The target is a GTPase HflX N-terminal domain-containing protein from Micromonospora inaquosa.

Target sequence: MLAGADVALVGLFSAKDKEFVSKLNLLASLVEAHGGQVVSRHVQRRGASSGGAGKMGDQFSRRALLSPGRAREVADACRRRGVDVAVFANPLTDHQRVVLKDMFGCFVMSGEDLR

Starting antibody Fv, numbered sequentially along each chain: VH: EVQLQQSGAELVKPGASVKLSCTASGFTVPIPWMHWVKQRPEQGLEWIGRINMKNLETKYDPKFQGKATITADTSSNTAYLQLSSLTSEDTAVYYCARGYGFRYWGQGTTLTVSS VL: DIVLTQSQKFMSTSVGDRVSVTCKASQNVGDDLAWYQQKPGQSPKALIYSATNRHSGVPDRFTGSGSGTDFTLTISNVQSEDLAEYFCQQQYSDPYTFGGGTKLEIK

Computed backbone of the complex, before any changes:
Amino acid sequence: MLAGADVALVGLFSAKDKEFVSKLNLLASLVEAHGGQVVSRHVQRRGASSGGAGKMGDQFSRRALLSPGRAREVADACRRRGVDVAVFANPLTDHQRVVLKDMFGCFVMSGEDLR
Amino acid sequence: EVQLQQSGAELVKPGASVKLSCTASGFTVPIPWMHWVKQRPEQGLEWIGRINMKNLETKYDPKFQGKATITADTSSNTAYLQLSSLTSEDTAVYYCARGYGFRYWGQGTTLTVSS
Amino acid sequence: DIVLTQSQKFMSTSVGDRVSVTCKASQNVGDDLAWYQQKPGQSPKALIYSATNRHSGVPDRFTGSGSGTDFTLTISNVQSEDLAEYFCQQQYSDPYTFGGGTKLEIK
């Protein structure tokens, strides 16, 4: 239940995923059905990674799912708009939830937590 | 049902202090921010400040520093607005509000400062 | 402080008409602009967030537009219950500030 919450939607999708918009729209509907209001949306598209330069981003992404730049962008939006909950289209590990909660300053969950 | 319930009307003398309250209910996740707004017929709406209900950090419009003190009791989801050294200029309706776009408003508390 | 100017303090219209309430910011606020309706004796009611998005339960006849410094609330097919005062507000930077209001009268 998200009664009264302002929600940021966040998703990481393959650059080849042609249905990511519809997946986000479905997630938005689920959030709204639980009483939330979507106040921002954040998408990262990921293609094939290059070699060594990707290693540092991959270590961070394992901890936080997102690239460092995208994660900071979401964190800034959450603070500016007073976001209460970030809802991810992706499954999150327990470690990712802790890292993201700390970075974003708000509660973090996935769409599976709403089902 | 999501609700912001404010304390009742106050009639006070100049020079006194008053403490107004706003209790949030019906929210299902921790919701950090509560705002206070002053309304006078000829001066319109003025944002007084906000409090983060989790860590108790406050921000004020500089015009209200020294006049207003915002506090909270997190166990009861209640925010408070204390107004000191009251004058006739403090006669107004005071609202609490929360959410991006101030989606939720309390019913307002009328304060009358009269000798 | 960011000043929001609603140049029309009073507007008069008829049921069924289209009316536009304007709000001008003294500096760029992006899309962090909200619109409120306030009827006599009531709390403000949120209509629009992020300049263009209707809050849940707000009738489709209310439309927000604009970004940056120039914003408009348009009420199409005005109804008698739209008799109210309308305020804009920026939430871009502290202190948050409100426009001076526009009172809409229905003939």

All structures and outcomes described here are computed predictions, unverified by measurement.

Design 1 changes heavy-chain isoleucine 31 to glutamate, in CDR-H1. Predicted binding after this substitution: about unchanged. Ile31 rests against target Asp84, whereas glutamate hardly reaches it. That packing seems dispensable, and the starting antibody remains the reference, the best design so far.

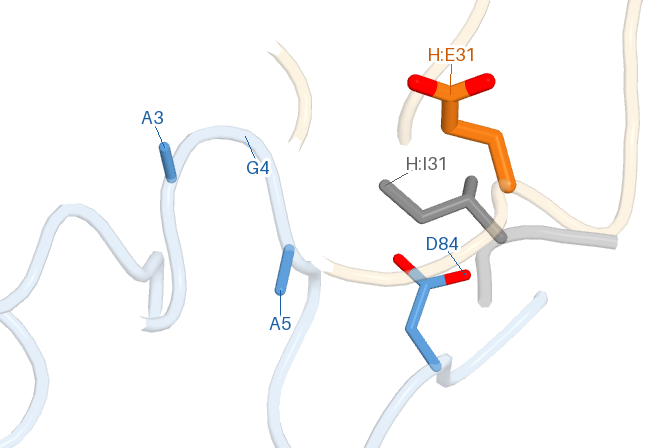
Heavy-chain isoleucine 31 to glutamate, with the old side chain gray, the new one orange, and target Ala3, Gly4, Ala5 and Asp84 blue. These views use one predicted model apiece and draw its polar contacts as dashes; the text counts only contacts that most of the models share.

Design 2 changes heavy-chain arginine 103 to tyrosine, in CDR-H3. The variant is predicted to associate far less readily than the reference. Arg103 hydrogen-bonds to the backbone of target Gly35 and lies against target Gln37. The tyrosine cannot be placed reliably, so its contacts are unknown. A rigid ring may be a poor replacement for a flexible, positively charged hydrogen-bond donor. Arginine stays.

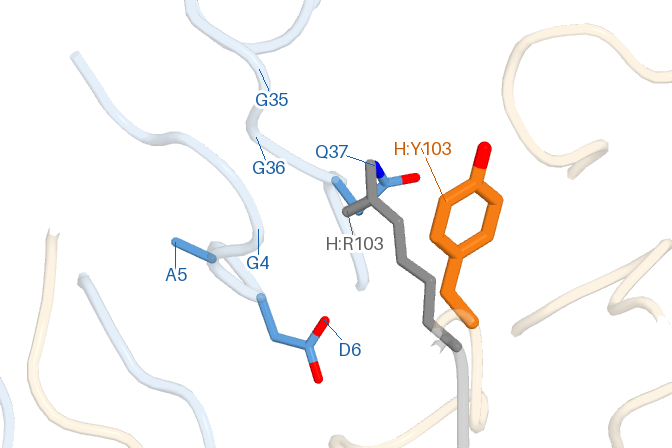
Heavy-chain arginine 103 to tyrosine, with target Asp6, Gly35 and Gln37.

Design 3 changes heavy-chain valine 29 to phenylalanine, in CDR-H1. Its computed affinity increases. Valine touches only target Val85, while phenylalanine also reaches target Leu2, Ala5, Phe107 and Met109. The larger side chain probably covers more of this hydrophobic patch. Heavy-chain Pro32 also settles against target Asp84. This becomes the reference.

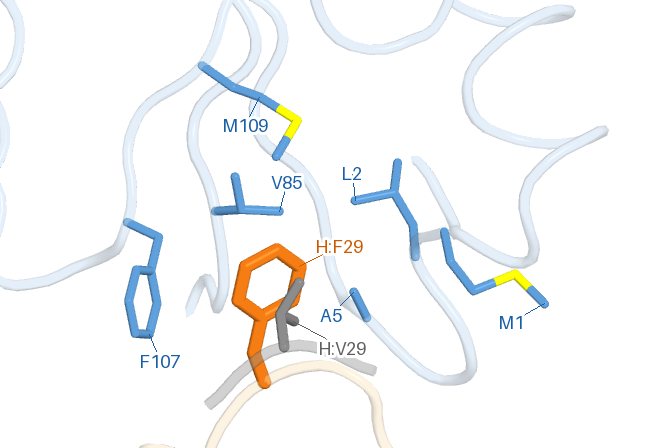
Heavy-chain valine 29 to phenylalanine, with target Leu2, Ala5, Val85, Phe107 and Met109.

Design 4 changes heavy-chain phenylalanine 29 to valine and tryptophan 33 to tyrosine, both in CDR-H1. Modelled binding after the pair: reduced. Position 29 retreats to target Val85 alone, while either ring at 33 touches target Gly82. The lost hydrophobic coverage is the likelier cause, given design 3, though tyrosine may contribute. Neither substitution is kept.

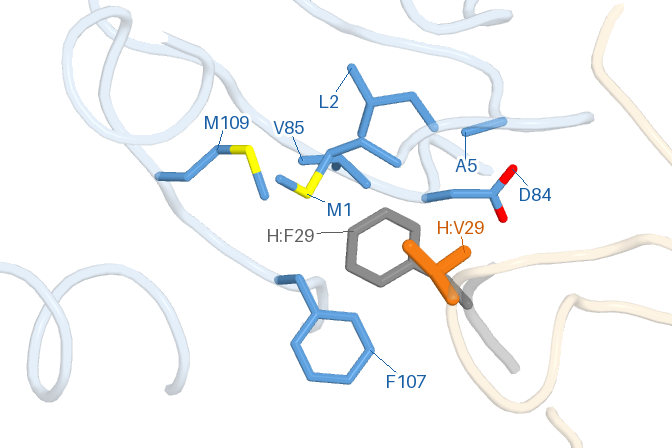
Heavy-chain phenylalanine 29 to valine, with target Leu2, Val85 and Phe107.

Design 5 changes heavy-chain proline 32 to threonine in CDR-H1 and methionine 53 to phenylalanine in CDR-H2. The variant is expected to associate more readily than the reference. Proline only packs against target Gly82 and Asp84. Threonine brings a hydroxyl and a backbone NH, and hydrogen-bonds to Asp84 and the Gly82 backbone. Position 53 has no stable target contact before or after, so threonine is the plausible contributor, although it is not tested alone. Both substitutions enter the reference.

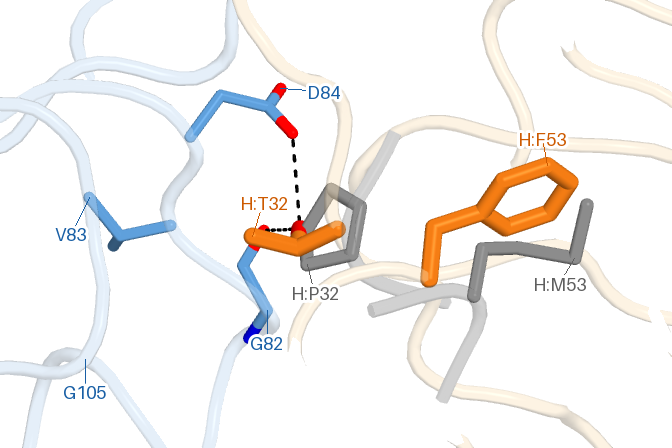
Heavy-chain proline 32 to threonine and methionine 53 to phenylalanine, with target Gly82, Val83, Asp84 and Gly105.

Design 6 changes heavy-chain lysine 54 to isoleucine, in CDR-H2. Its predicted affinity is maintained. Lysine grazes target Gly105, Cys106 and Phe107, whereas isoleucine packs against target Lys101 and Gly105. Heavy-chain Val2, Phe27 and Phe29 each lose some packing, perhaps offsetting the gain. The reference stands.

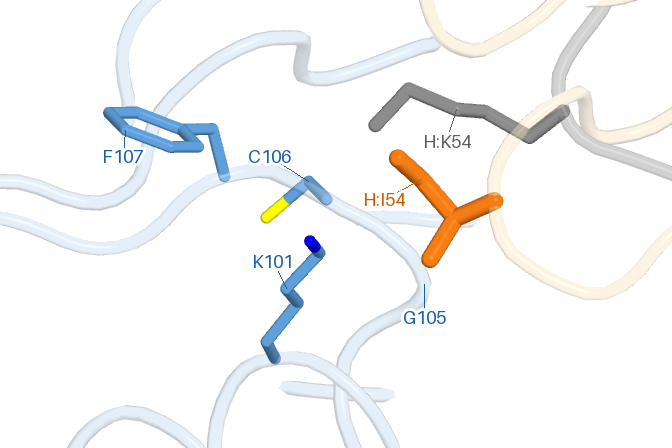
Heavy-chain lysine 54 to isoleucine, with target Lys101, Gly105 and Phe107.

Design 7 changes heavy-chain phenylalanine 29 to leucine and light-chain framework tyrosine 49 to arginine. Computed binding after the pair: about unchanged. Leucine keeps target Val85 and picks up Phe107, but gives up Leu2, Gly4, Ala5 and Asp84. Arginine retains tyrosine's packing against target Gln37 and adds hydrogen bonds to it and the target Val38 backbone. The substitutions may each be neutral or may cancel, and neither is carried forward.

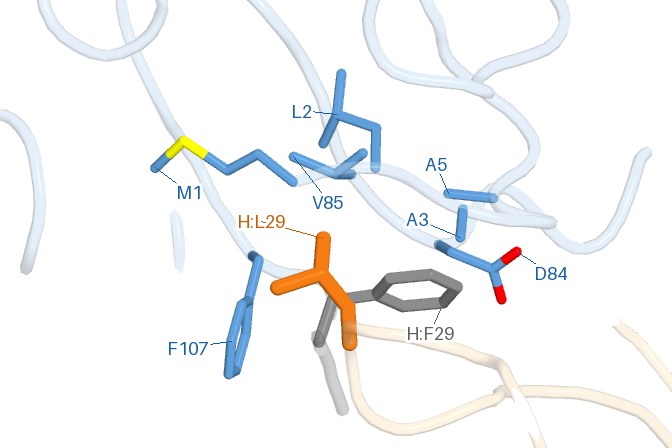
Heavy-chain phenylalanine 29 to leucine, with target Leu2, Val85 and Phe107.

Design 8 changes heavy-chain tryptophan 33 to histidine. The variant is predicted to associate about as readily as the reference. Tryptophan spreads across target Arg79 through Gly82, while histidine touches only Gly82. The large ring's extra coverage apparently adds little. The reference is unchanged.

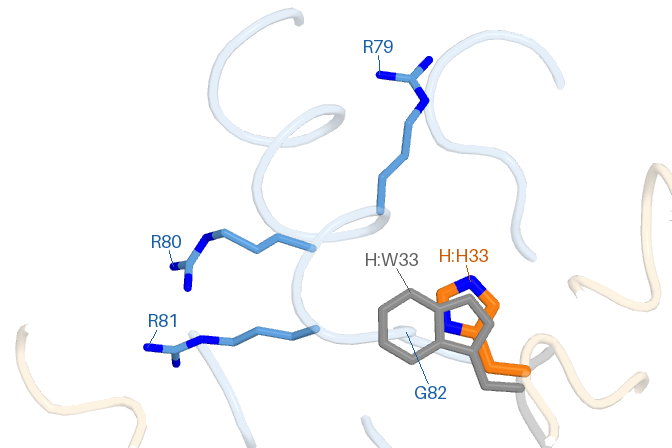
Heavy-chain tryptophan 33 to histidine, with target Arg79 through Gly82.

Design 9 combines heavy-chain tryptophan 33 to histidine with lysine 54 to isoleucine. Its modelled affinity increases, although neither substitution helps alone. His33 keeps target Arg79 and Gly82 from tryptophan's footprint, and Ile54 packs against target Gly105 and Phe107, which lysine only brushes. Heavy-chain Asn52 gains a hydrogen bond to the target Gly105 backbone, not seen with either single substitution. Together they may let CDR-H1 and CDR-H2 seat better. This becomes the reference.

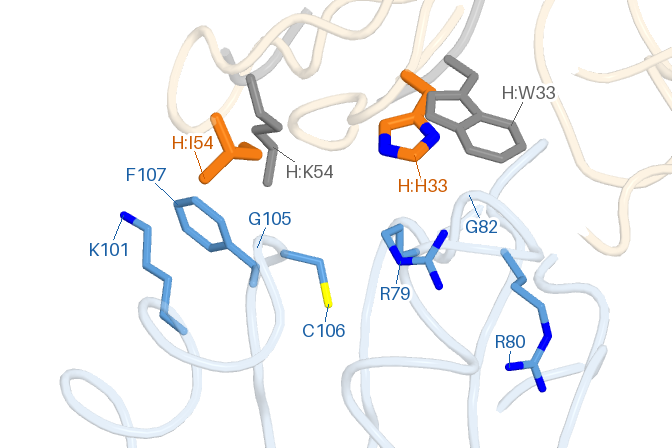
Heavy-chain tryptophan 33 to histidine and lysine 54 to isoleucine, with target Arg79, Gly82, Gly105 and Phe107.

Design 10 changes light-chain serine 50 to glutamine in CDR-L2 and glutamine 91 to tyrosine in CDR-L3. Predicted binding after the pair: sharply reduced. Position 50 still only skims target Arg81, while position 91 goes from grazing target Arg80 to packing against Arg81. Heavy-chain Thr32 loses hydrogen bonds to target Gly82 and Asp84. The added bulk may shift the antibody against this loop, but neither substitution can be singled out. Both are dropped.

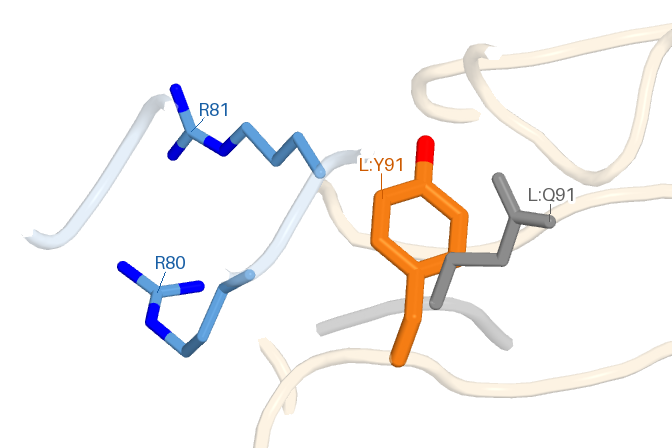
Light-chain glutamine 91 to tyrosine, with target Arg80 and Arg81.

Design 11 changes heavy-chain phenylalanine 29 to glutamine and, in CDR-L3, light-chain tyrosine 92 to tryptophan. Its computed affinity is maintained. Glutamine keeps target Leu2, trading phenylalanine's other contacts for packing against target Val85 and a hydrogen bond to the Met1 backbone. Tryptophan lies against target Arg80, which tyrosine scarcely meets. Position 29 may therefore tolerate a long polar side chain, unless tryptophan masks a loss. The reference stands.

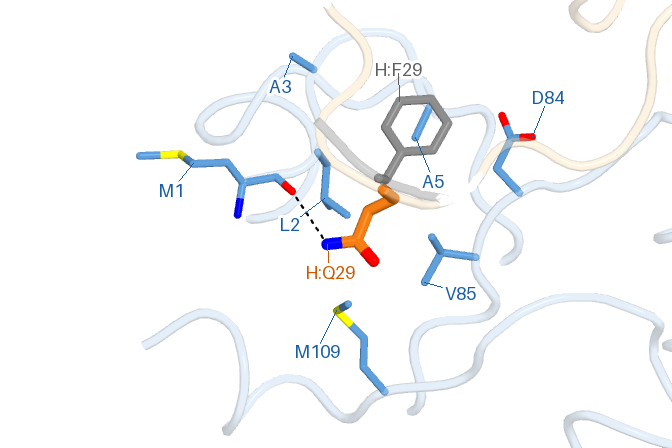
Heavy-chain phenylalanine 29 to glutamine, with target Met1, Leu2 and Val85.

Design 12 changes heavy-chain proline 30 to tyrosine and threonine 32 to histidine, both in CDR-H1. The variant is expected to associate less readily than the reference. Tyrosine extends proline's contact with target Phe107 to Leu2, Val85 and Met109, but heavy-chain Phe29 loses target Leu2, Gly4 and Ala5. Histidine keeps the backbone hydrogen bond to target Asp84 but none of threonine's others. Competition between neighbouring rings, the thinner polar network or both could be responsible. Neither substitution is kept.

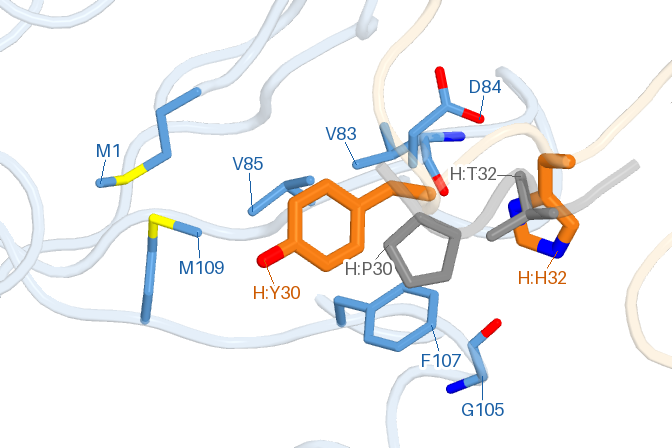
Heavy-chain proline 30 to tyrosine and threonine 32 to histidine, with target Asp84, Val85, Phe107 and Met109.

Design 13 changes heavy-chain phenylalanine 29 to valine and histidine 33 to glutamate. Its predicted affinity decreases. Valine again reaches only target Val85. Glutamate keeps target Gly82 but loses Arg79, forming no salt bridge despite its charge. Heavy-chain Asn52 and Ile54 also lose their hold on target Gly105. Valine's short reach probably contributes, while glutamate's share is unresolved. Both are dropped.

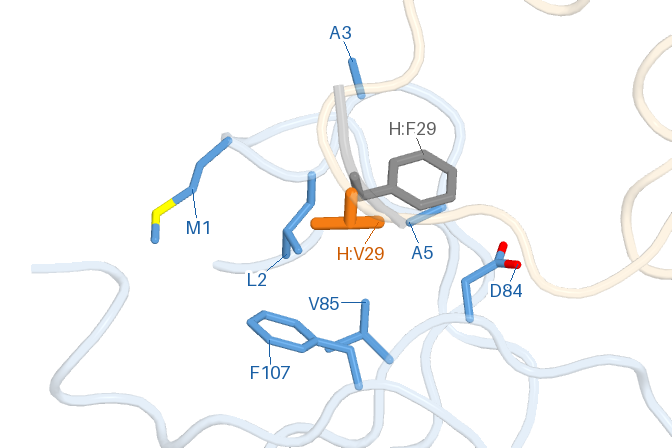
Heavy-chain phenylalanine 29 to valine, with target Leu2, Ala5, Asp84 and Val85.

Design 14 changes light-chain aspartate 32 to serine, in CDR-L1. Modelled binding after this substitution: reduced. Aspartate forms salt bridges with target Arg80 and Arg81, whereas neutral serine makes no lasting contact. Charge pairing with this basic helix appears to matter, and aspartate stays.

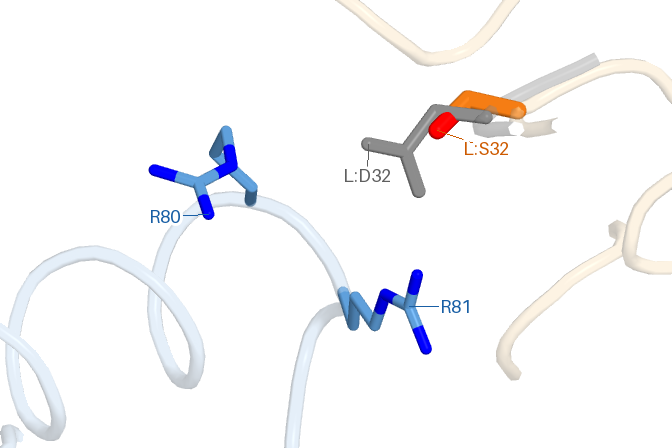
Light-chain aspartate 32 to serine, with target Arg80 and Arg81.

Design 15 changes heavy-chain arginine 98 to asparagine and arginine 103 to tyrosine, both in CDR-H3. The variant is predicted to associate less readily than the reference. Arg98 forms a salt bridge with target Asp84. In this reference, Arg103 pairs with target Asp6 and hydrogen-bonds to target Gln37 and the Gly4 backbone. Neither replacement holds a stable contact, so lost charge pairing and hydrogen bonding probably explain the decline. Both arginines stay.

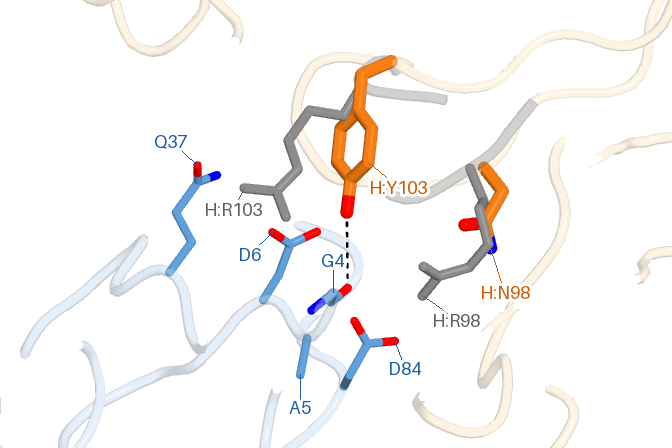
Heavy-chain arginine 98 to asparagine and arginine 103 to tyrosine, with target Gly4, Asp6, Gln37 and Asp84.

Design 16 changes heavy-chain tyrosine 100 to phenylalanine, in CDR-H3, and light-chain tyrosine 49 to isoleucine. Its computed affinity is maintained. Phenylalanine loses the hydrogen bond to target Arg81 but keeps the packing against target Val39 and Arg81 and the backbone hydrogen bond to target Asp6. Isoleucine gives up the contact with target Gln37. Neither lost interaction seems essential, and the reference stands.

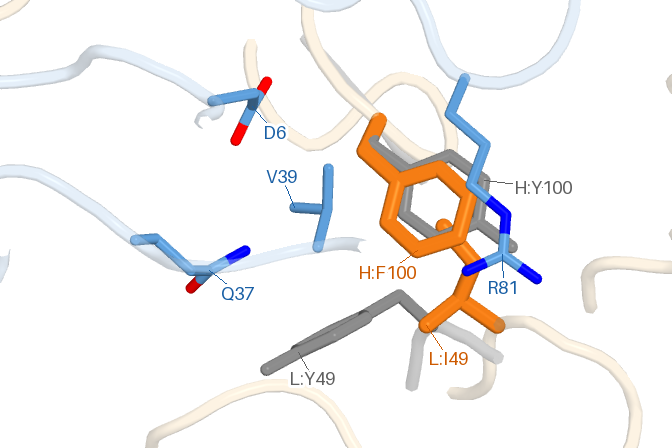
Heavy-chain tyrosine 100 to phenylalanine and light-chain tyrosine 49 to isoleucine, with target Asp6, Gln37, Val39 and Arg81.

The best overall is design 9, with a confidently modelled interface and far better predicted binding than the starting antibody. It carries heavy-chain Phe29, Thr32, His33, Phe53 and Ile54, with the light chain unchanged.

Final sequence: VH: EVQLQQSGAELVKPGASVKLSCTASGFTFPITHMHWVKQRPEQGLEWIGRINFINLETKYDPKFQGKATITADTSSNTAYLQLSSLTSEDTAVYYCARGYGFRYWGQGTTLTVSS VL: DIVLTQSQKFMSTSVGDRVSVTCKASQNVGDDLAWYQQKPGQSPKALIYSATNRHSGVPDRFTGSGSGTDFTLTISNVQSEDLAEYFCQQQYSDPYTFGGGTKLEIK

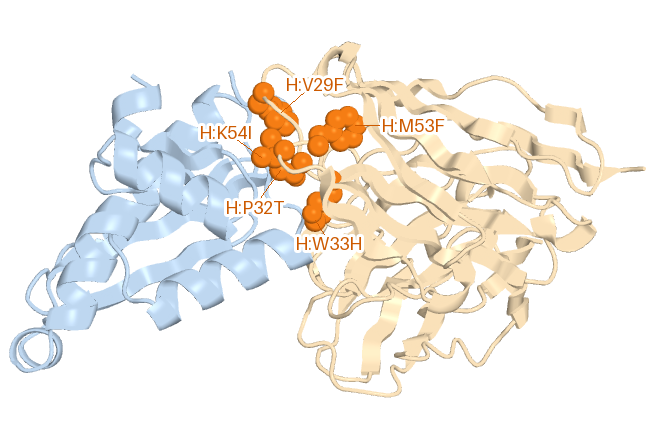
The whole final complex, with the target pale blue, the antibody pale orange and side chains that differ from the start as orange spheres.

For this target, the predictions favor a CDR-H1 that combines hydrophobic coverage with hydrogen bonding. Heavy-chain position 29 does better with more reach than valine toward the patch around target Leu2 and Val85. Phenylalanine serves, and leucine and glutamine are tolerated alongside other substitutions. Small, polar threonine at heavy-chain 32 suits the target loop from Gly82 to Asp84, while heavy-chain His33 and Ile54 help as a pair.

The predictions also favor complementary charges, with heavy-chain Arg98 and Arg103 facing target Asp84 and Asp6, and light-chain Asp32 facing target Arg80 and Arg81. At heavy-chain 100, an aromatic ring appears sufficient without the hydroxyl. They disfavor tyrosine at heavy-chain 103 and removing the charge at light-chain 32. On the evidence of paired substitutions only, they also argue against enlarging light-chain 50 and 91 or heavy-chain 30 and 32, where new packing comes with lost hydrogen bonds around target Asp84.